Swaps in a minibinder against a PemK/MazF family toxin

The target is a type II toxin-antitoxin system PemK/MazF family toxin, possibly one domain of it.

Target sequence: MNQPFPRRGEVWLADLPGDKVRPIVVMTRGTVIRYLHSVVAAPVTSTVRDIPSEVALTIEEGLLHNSAANFDNLQLVSRSRLIRRVGALSEAKIAEACRALRFSVAC

Starting binder, 84 residues: DEERRRDREKARRLAEILRGKDPDDIVDFMALFGNLTSGDSNSISEESRKEALRMLEEAKKKFFENDPEGFELLADYVRRRRFQ

Structure prediction before any mutation:
Amino acid sequence: MNQPFPRRGEVWLADLPGDKVRPIVVMTRGTVIRYLHSVVAAPVTSTVRDIPSEVALTIEEGLLHNSAANFDNLQLVSRSRLIRRVGALSEAKIAEACRALRFSVAC
Amino acid sequence: DEERRRDREKARRLAEILRGKDPDDIVDFMALFGNLTSGDSNSISEESRKEALRMLEEAKKKFFENDPEGFELLADYVRRRRFQ
Repeated sequence: MNQPFPRRGEVWLADLPGDKVRPIVVMTRGTVIRYLHSVVAAPVTSTVRDIPSEVALTIEEGLLHNSAANFDNLQLVSRSRLIRRVGALSEAKIAEACRALRFSVAC
Repeated sequence: DEERRRDREKARRLAEILRGKDPDDIVDFMALFGNLTSGDSNSISEESRKEALRMLEEAKKKFFENDPEGFELLADYVRRRRFQ
């Protein structure tokens, strides 16, 4: 029953291949995730660069420190690697994420 | 050099193609294409795969109608990002 079903805008701890456990921001919509085993996600880093391809995250999104979601490093993350949900972005932050994604892809 | 020049040209063309596109459609394409072109051990069921393929074909039509270069540019971006 309680298998994680991530939703767009949620922040999850994930076990990334070749990396340590870190938070990620889910960008894939639930209507698509249902048929897939992996989601498109932006990894979260504590090294904040304040650039257009990053979205600032704080305790409001479930982080312990000032952090940034890095849309220059979008990844496919298997649902089986999602450990637990720690927060979610507001609608305003999701809009920022969409702008950062568009900027990142165009660069 | 040549590599940097080609990368800038690809970025400009991709930016033009994505202008005005719904970010949700961009993410949908990336997720569908990425999952369906990856070969891994925990693949989805055949029924889910059929649905994902149908959704990808609809996304290609909606997103890249009359723009096969656009499809290839975004597909190439997705392939590169899978191997960070």

Every structure and every verdict on binding below is computed, not measured in an experiment.

1. Is the A11R/E51M variant worse at binding than the parent, here the starting design? Prediction: No, they're comparable, so the parent stays as it is. Position 11 is on the binder's helix 1, where A11 lightly touches target A106 and C107; R11 keeps only a faint contact with C107. On helix 3, E51 and M51 both rest against target Y35. Binder L14 loses its contact with target V105. Neither swap builds a clear new contact, which may be why little changes.

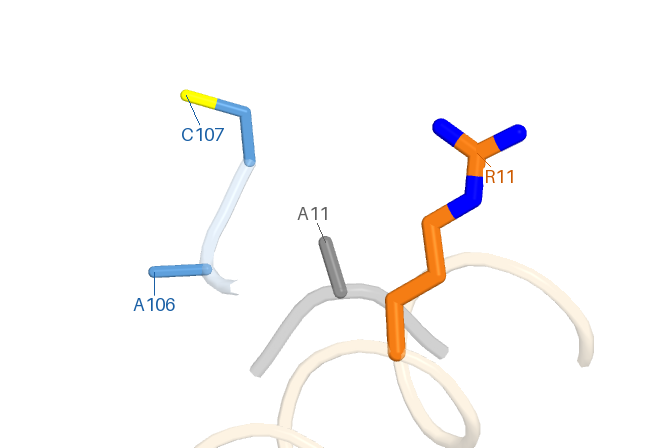
Close-up of A11R near target A106 and C107, with the old side chain gray, the new one orange and the target's residues blue. Dashes in these pictures mark polar contacts in a single prediction; the text follows the consensus of the predictions, so the two can differ.

2. Does L32A/E51M/L74M improve binding, or is it a liability? Prediction: It's a liability, and the parent is kept. On helix 2, L32 sits against target V32 and L36, while A32 reaches neither. M51 still meets target Y35, and position 74 on helix 4 has no steady target contact before or after. Binder D24 and D25 also lose their salt bridges with target R29. A likely reason is that alanine is too small to replace leucine's nonpolar contact, though the three swaps are not tested apart.

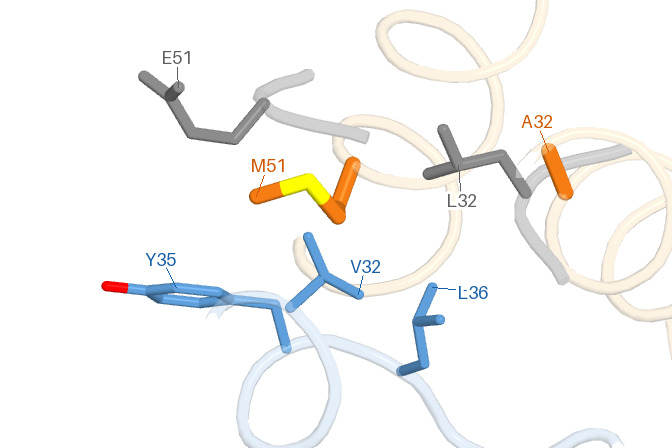
Close-up of E51M and L32A with target V32, Y35 and L36.

3. Is A11R/A15G/P23A/D24A likely to strengthen binding? Prediction: Yes, likely, and all four swaps carry forward into a new parent. On helix 1, R11 touches target A106 only lightly, and G15 has a weaker hold on A106 than A15 had. On helix 2, A23 keeps P23's contact with target C98 but not the one with R102. D24 gives up salt bridges with target R8 and R29, leaving A24 simply resting on R29. The contacts get thinner, so they don't explain the gain, and no single swap can claim it.

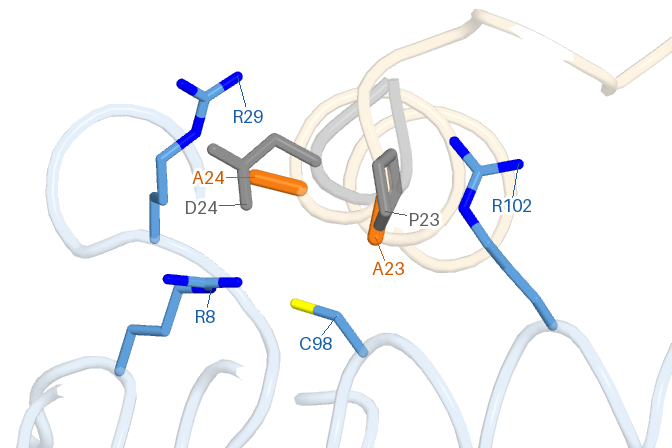
Close-up of D24A and P23A with target R8, R29, C98 and R102.

4. Is the K21W/L32I variant worse at binding than the parent? Prediction: Yes, worse, so neither swap is kept. K21 lies in the loop after helix 1 and bonds target R102 through its own backbone; W21 does the same. On helix 2, L32 and I32 both sit against target V32. Binder I26 even gains a contact with target L101. The listed contacts don't account for the loss, and the pair can't be separated.

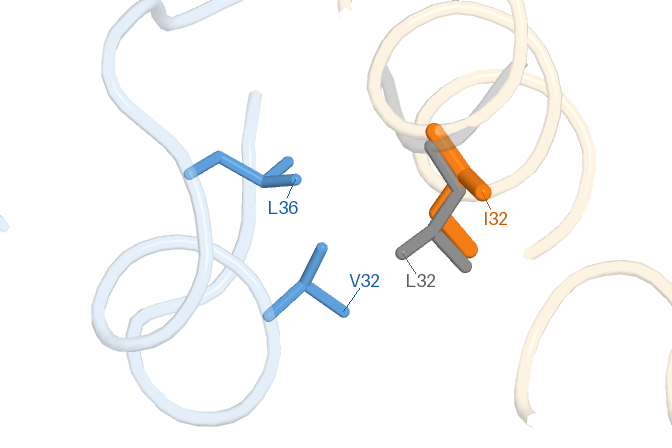
Close-up of L32I with target V32 and L36.

5. Does S48N/R81K/F83L improve binding, or is it a liability? Prediction: It improves binding, and all three swaps join the parent. On helix 3, N48 holds the same place against target Y35 as S48. On helix 4, the side chain of K81 keeps R81's hydrogen bond to the backbone of target D72. In the tail, F83 brushes target Q75 and L76, while L83 makes no steady contact. Elsewhere, the side chain of binder D28 gains a hydrogen bond to the backbone of target R29, which may contribute to the gain.

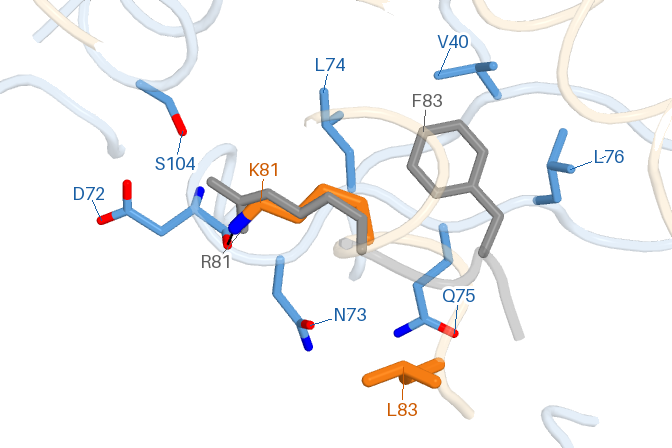
Close-up of R81K and F83L with target V40, D72, N73, L74, Q75, L76 and S104.

6. Is L18I/R19H/A23E/A24L likely to strengthen binding? Prediction: No, it probably weakens it, and by a large margin; the parent stays. At the end of helix 1, L18 bonds target R102 through its backbone and R19 touches R102 lightly; I18 and H19 do neither. On helix 2, A23 leaves target C98, and E23 bonds R29 through its backbone instead. A24 rests on target R29, whereas L24 only grazes R29 and V32. Binder K21 loses its backbone bond to R102 and D28 its bond to R29. This broad loss of polar contacts plausibly explains the drop, but not which swap causes it.

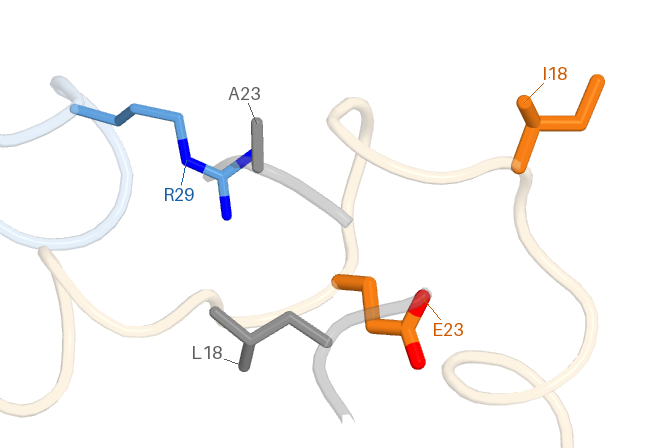
Close-up of L18I and A23E near target R29, with the old binder laid onto the new pose.

7. Is the R11W/G34L/M55F variant worse at binding than the parent? Prediction: Yes, worse, and nothing carries forward. On helix 1, W11 grazes target V105, A106 and C107, where R11 grazes only A106. On helix 2, L34 settles against target L76, which G34 hardly meets. On helix 3, M55 spans target V32 and Y35, but F55 keeps only Y35. Binder I44 also loses target L36. The added bulk apparently doesn't repay what is lost, perhaps because a rigid ring adapts less well than a flexible methionine.

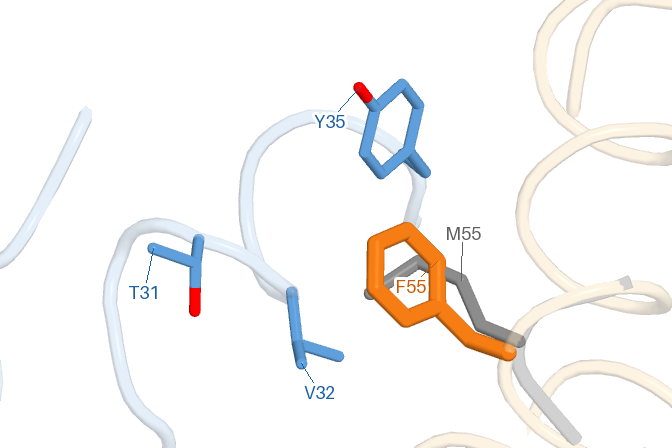
Close-up of M55F with target T31, V32 and Y35.

8. Does A24Q/N35Y improve binding, or is it a liability? Prediction: It's a liability, and the parent is unchanged. Both positions are on helix 2. Q24 adds a hydrogen bond to target R8 while still resting on R29. The side chain of N35 bonds the backbone of target H37 and S38; Y35 loses both bonds, though it lies against L36, H37, S38 and L76. Binder D28 also loses its bond to the backbone of R29. A tyrosine ring can't replace an amide's polar contacts here, which may outweigh its wider nonpolar contact.

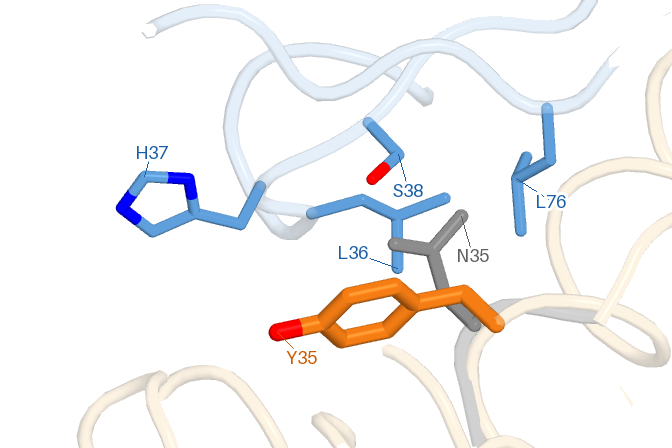
Close-up of N35Y with target L36, H37, S38 and L76.

9. Is L14A/I44V/M55F/Q84E likely to strengthen binding? Prediction: No, it probably weakens it greatly, so the parent stays. On helix 1, L14 rests on target V105, and A14 reaches nothing. In the loop before helix 3, I44 sits against target L36, while V44 shifts to H37. On helix 3, F55 keeps target Y35 but drops V32. Position 84, at the tail, has no steady contact either way. The shared theme is lost nonpolar contact, a plausible cause that can't be pinned on one swap.

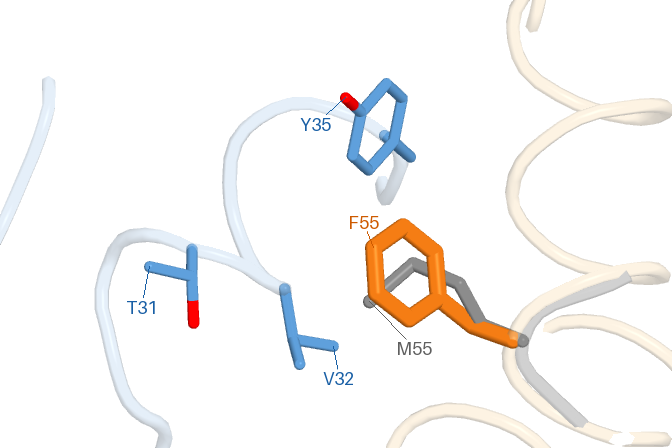
Close-up of M55F with target T31, V32 and Y35.

10. Is the A24D/E72R/K81R variant worse at binding than the parent? Prediction: Yes, worse, and the parent is kept. On helix 2, D24 forms salt bridges with target R8 and R29, where A24 only rests on R29. On helix 4, position 72 makes no steady contact, and R81 keeps the side-chain bond to the backbone of target D72. Binder L83 gains target L76, but D28 loses its bond to the backbone of R29. The new charge pairs may come at D28's expense.

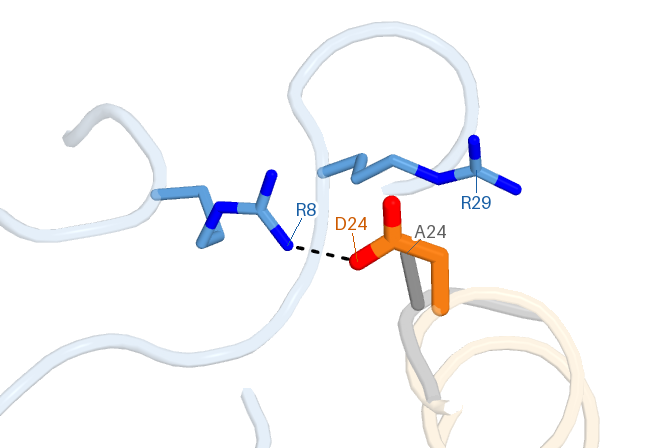
Close-up of A24D with target R8 and R29.

11. Does N35Q/Q84M improve binding, or is it a liability? Prediction: It's a liability, and neither swap is kept. On helix 2, Q35 retains the side-chain bonds to the backbone of target H37 and S38, stays against L36 and adds a hydrogen bond to S38. Position 84 has no steady contact before or after. Binder A31 loses target T28, while L83 gains L76. The contacts don't clearly explain the loss; glutamine's extra length may simply fit less well.

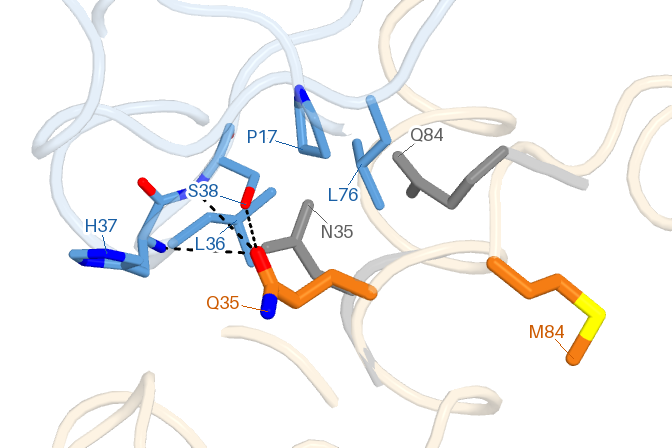
Close-up of N35Q and Q84M with target P17, L36, H37, S38 and L76.

12. Is I17A/L74M likely to strengthen binding? Prediction: Yes, likely, and both swaps carry forward. Position 17 on helix 1 and position 74 on helix 4 have no steady target contact before or after, so any effect is indirect. Around them, binder G15 gains a backbone-to-backbone hydrogen bond with target V105 and L18 gains contact with C107, while L14 loses V105 and L18 loses its backbone bond to R102. These mixed changes don't settle the cause.

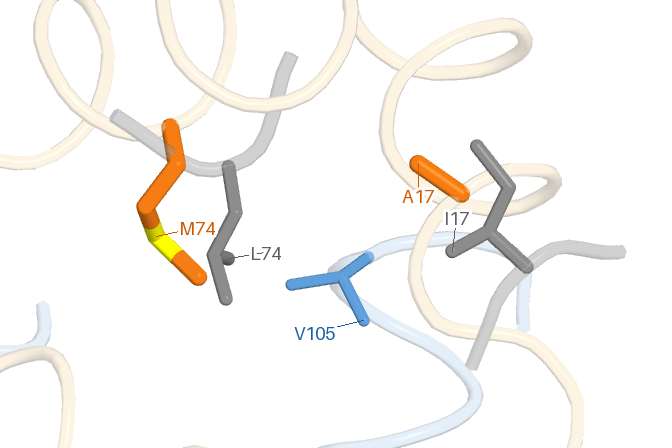
Close-up of L74M and I17A near target V105.

13. Is the F33Y/R82G variant worse at binding than the parent? Prediction: No, it's better, and both swaps join the parent. Position 33 on helix 2 makes no steady target contact as F or Y. In the tail, R82 lies against target L76, and G82 doesn't touch it. Binder L83 gains target L74, while G15 loses its backbone bond with V105. Removing a charged side chain from beside a nonpolar leucine may help, though the two swaps are not separated.

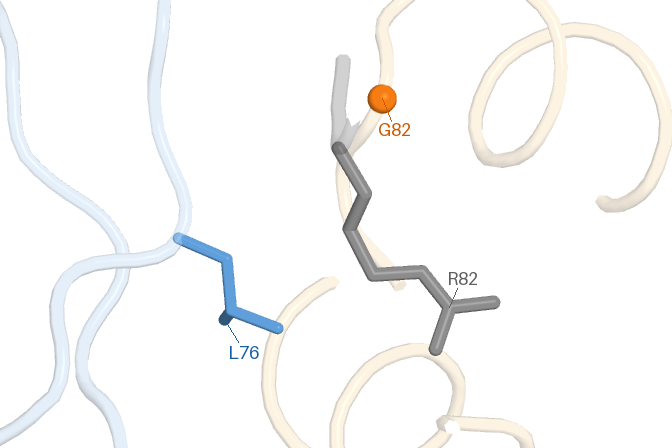
Close-up of R82G near target L76.

14. Does L18K/A31D/D40N improve binding, or is it a liability? Prediction: It's a liability, and a large one, so the parent stays. On helix 1, L18 sits against target V105 and C107; K18 only brushes R102. On helix 2, A31 rests on target T28, while D31 bonds T28 and the backbone of V40 and crowds L36 and V39. In the loop, N40 loses D40's faint touch on H37. Binder R11 loses its side-chain bonds to the backbone of F103 and S104. Placing charges beside largely nonpolar neighbors is a plausible cause.

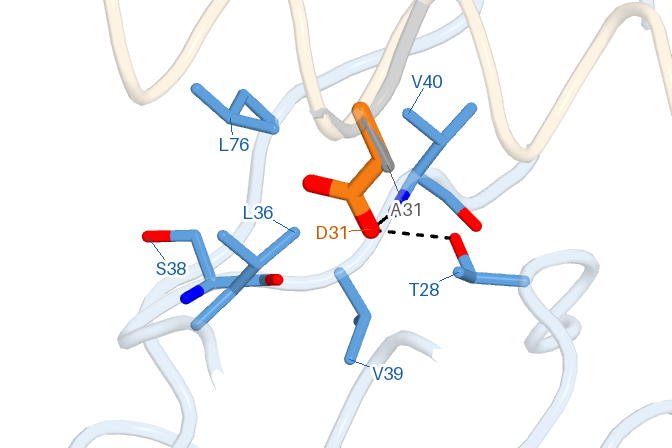
Close-up of A31D with target T28, L36, S38, V39, V40 and L76.

15. Is D22Y/N48V likely to strengthen binding? Prediction: No, it probably weakens it, again by a large margin, and the parent is kept. D22, in the loop before helix 2, lightly touches target R29 and R102; N48, on helix 3, rests against Y35. For the variant, the model can't place the binder reliably, so the new contacts can't be read. Both swaps remove polar side chains, and Y22 also removes a negative charge near two arginines, which may matter.

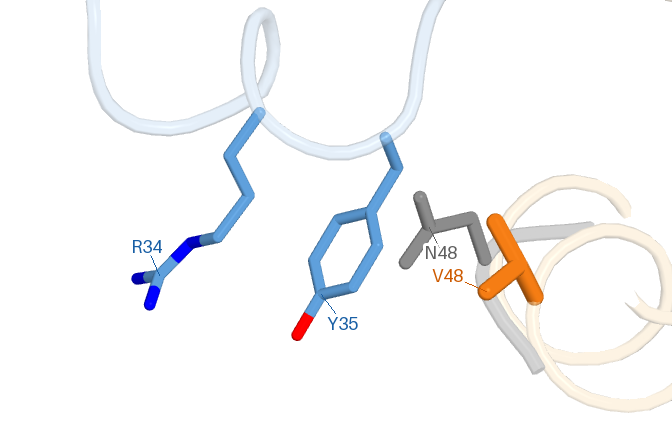
Close-up of N48V with target R34 and Y35.

16. Is the N35E/N48S variant worse at binding than the parent? Prediction: Yes, worse, and neither swap is kept. On helix 2, E35 keeps the side-chain bonds to the backbone of target H37 and S38, and sits against L36 and H37 instead of L36 and S38. On helix 3, S48 meets target Y35 as N48 does. Binder R11 trades its bonds to the backbone of F103 and S104 for one to C107. The added negative charge at 35 may be unwelcome, but the contacts leave this open.

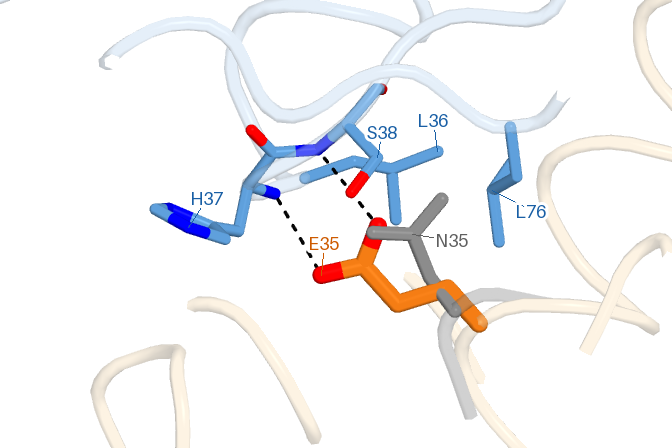
Close-up of N35E with target L36, H37, S38 and L76.

The best design overall is the F33Y/R82G variant, with all the swaps carried forward before it. It is predicted to bind far better than the starting design.

Final binder: DEERRRDREKRRRLGEALRGKDAADIVDFMALYGNLTSGDSNSISEENRKEALRMLEEAKKKFFENDPEGFELMADYVRRKGLQ

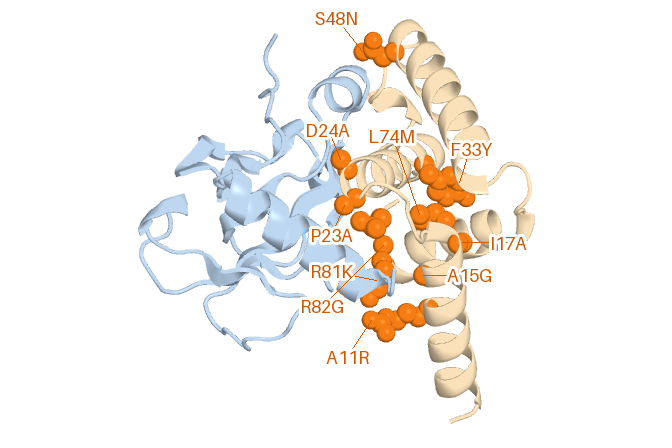
The whole final complex, target pale blue and binder pale orange, with the side chains that differ from the start as orange spheres.

What does this target want from a binder? The predictions favor a mostly nonpolar helix 2 with a few well-placed polar groups. L32 suits target V32 and L36, and both A and I there come with losses. N35 suits the backbone of H37 and S38; Y, Q and E all come with weaker predictions, even when the bonds survive. Small A23 and A24 fit beside C98 and R29, and D28 serves R29. Extra polar or charged groups at 24 are not rewarded, despite the arginines nearby.

On helix 1, L18 appears to want to stay leucine near V105 and C107, since variants with I or K fall far behind. On helix 3, M55 covers V32 and Y35 better than F, and N48 is a reasonable polar partner for Y35. At the tail, K81 keeps the bond to D72, and G82 beside L83 is favored over a charged residue near L76. Most swaps were tested together, so these are leanings rather than proofs, and matching a charge or adding contacts is no guarantee of a better prediction.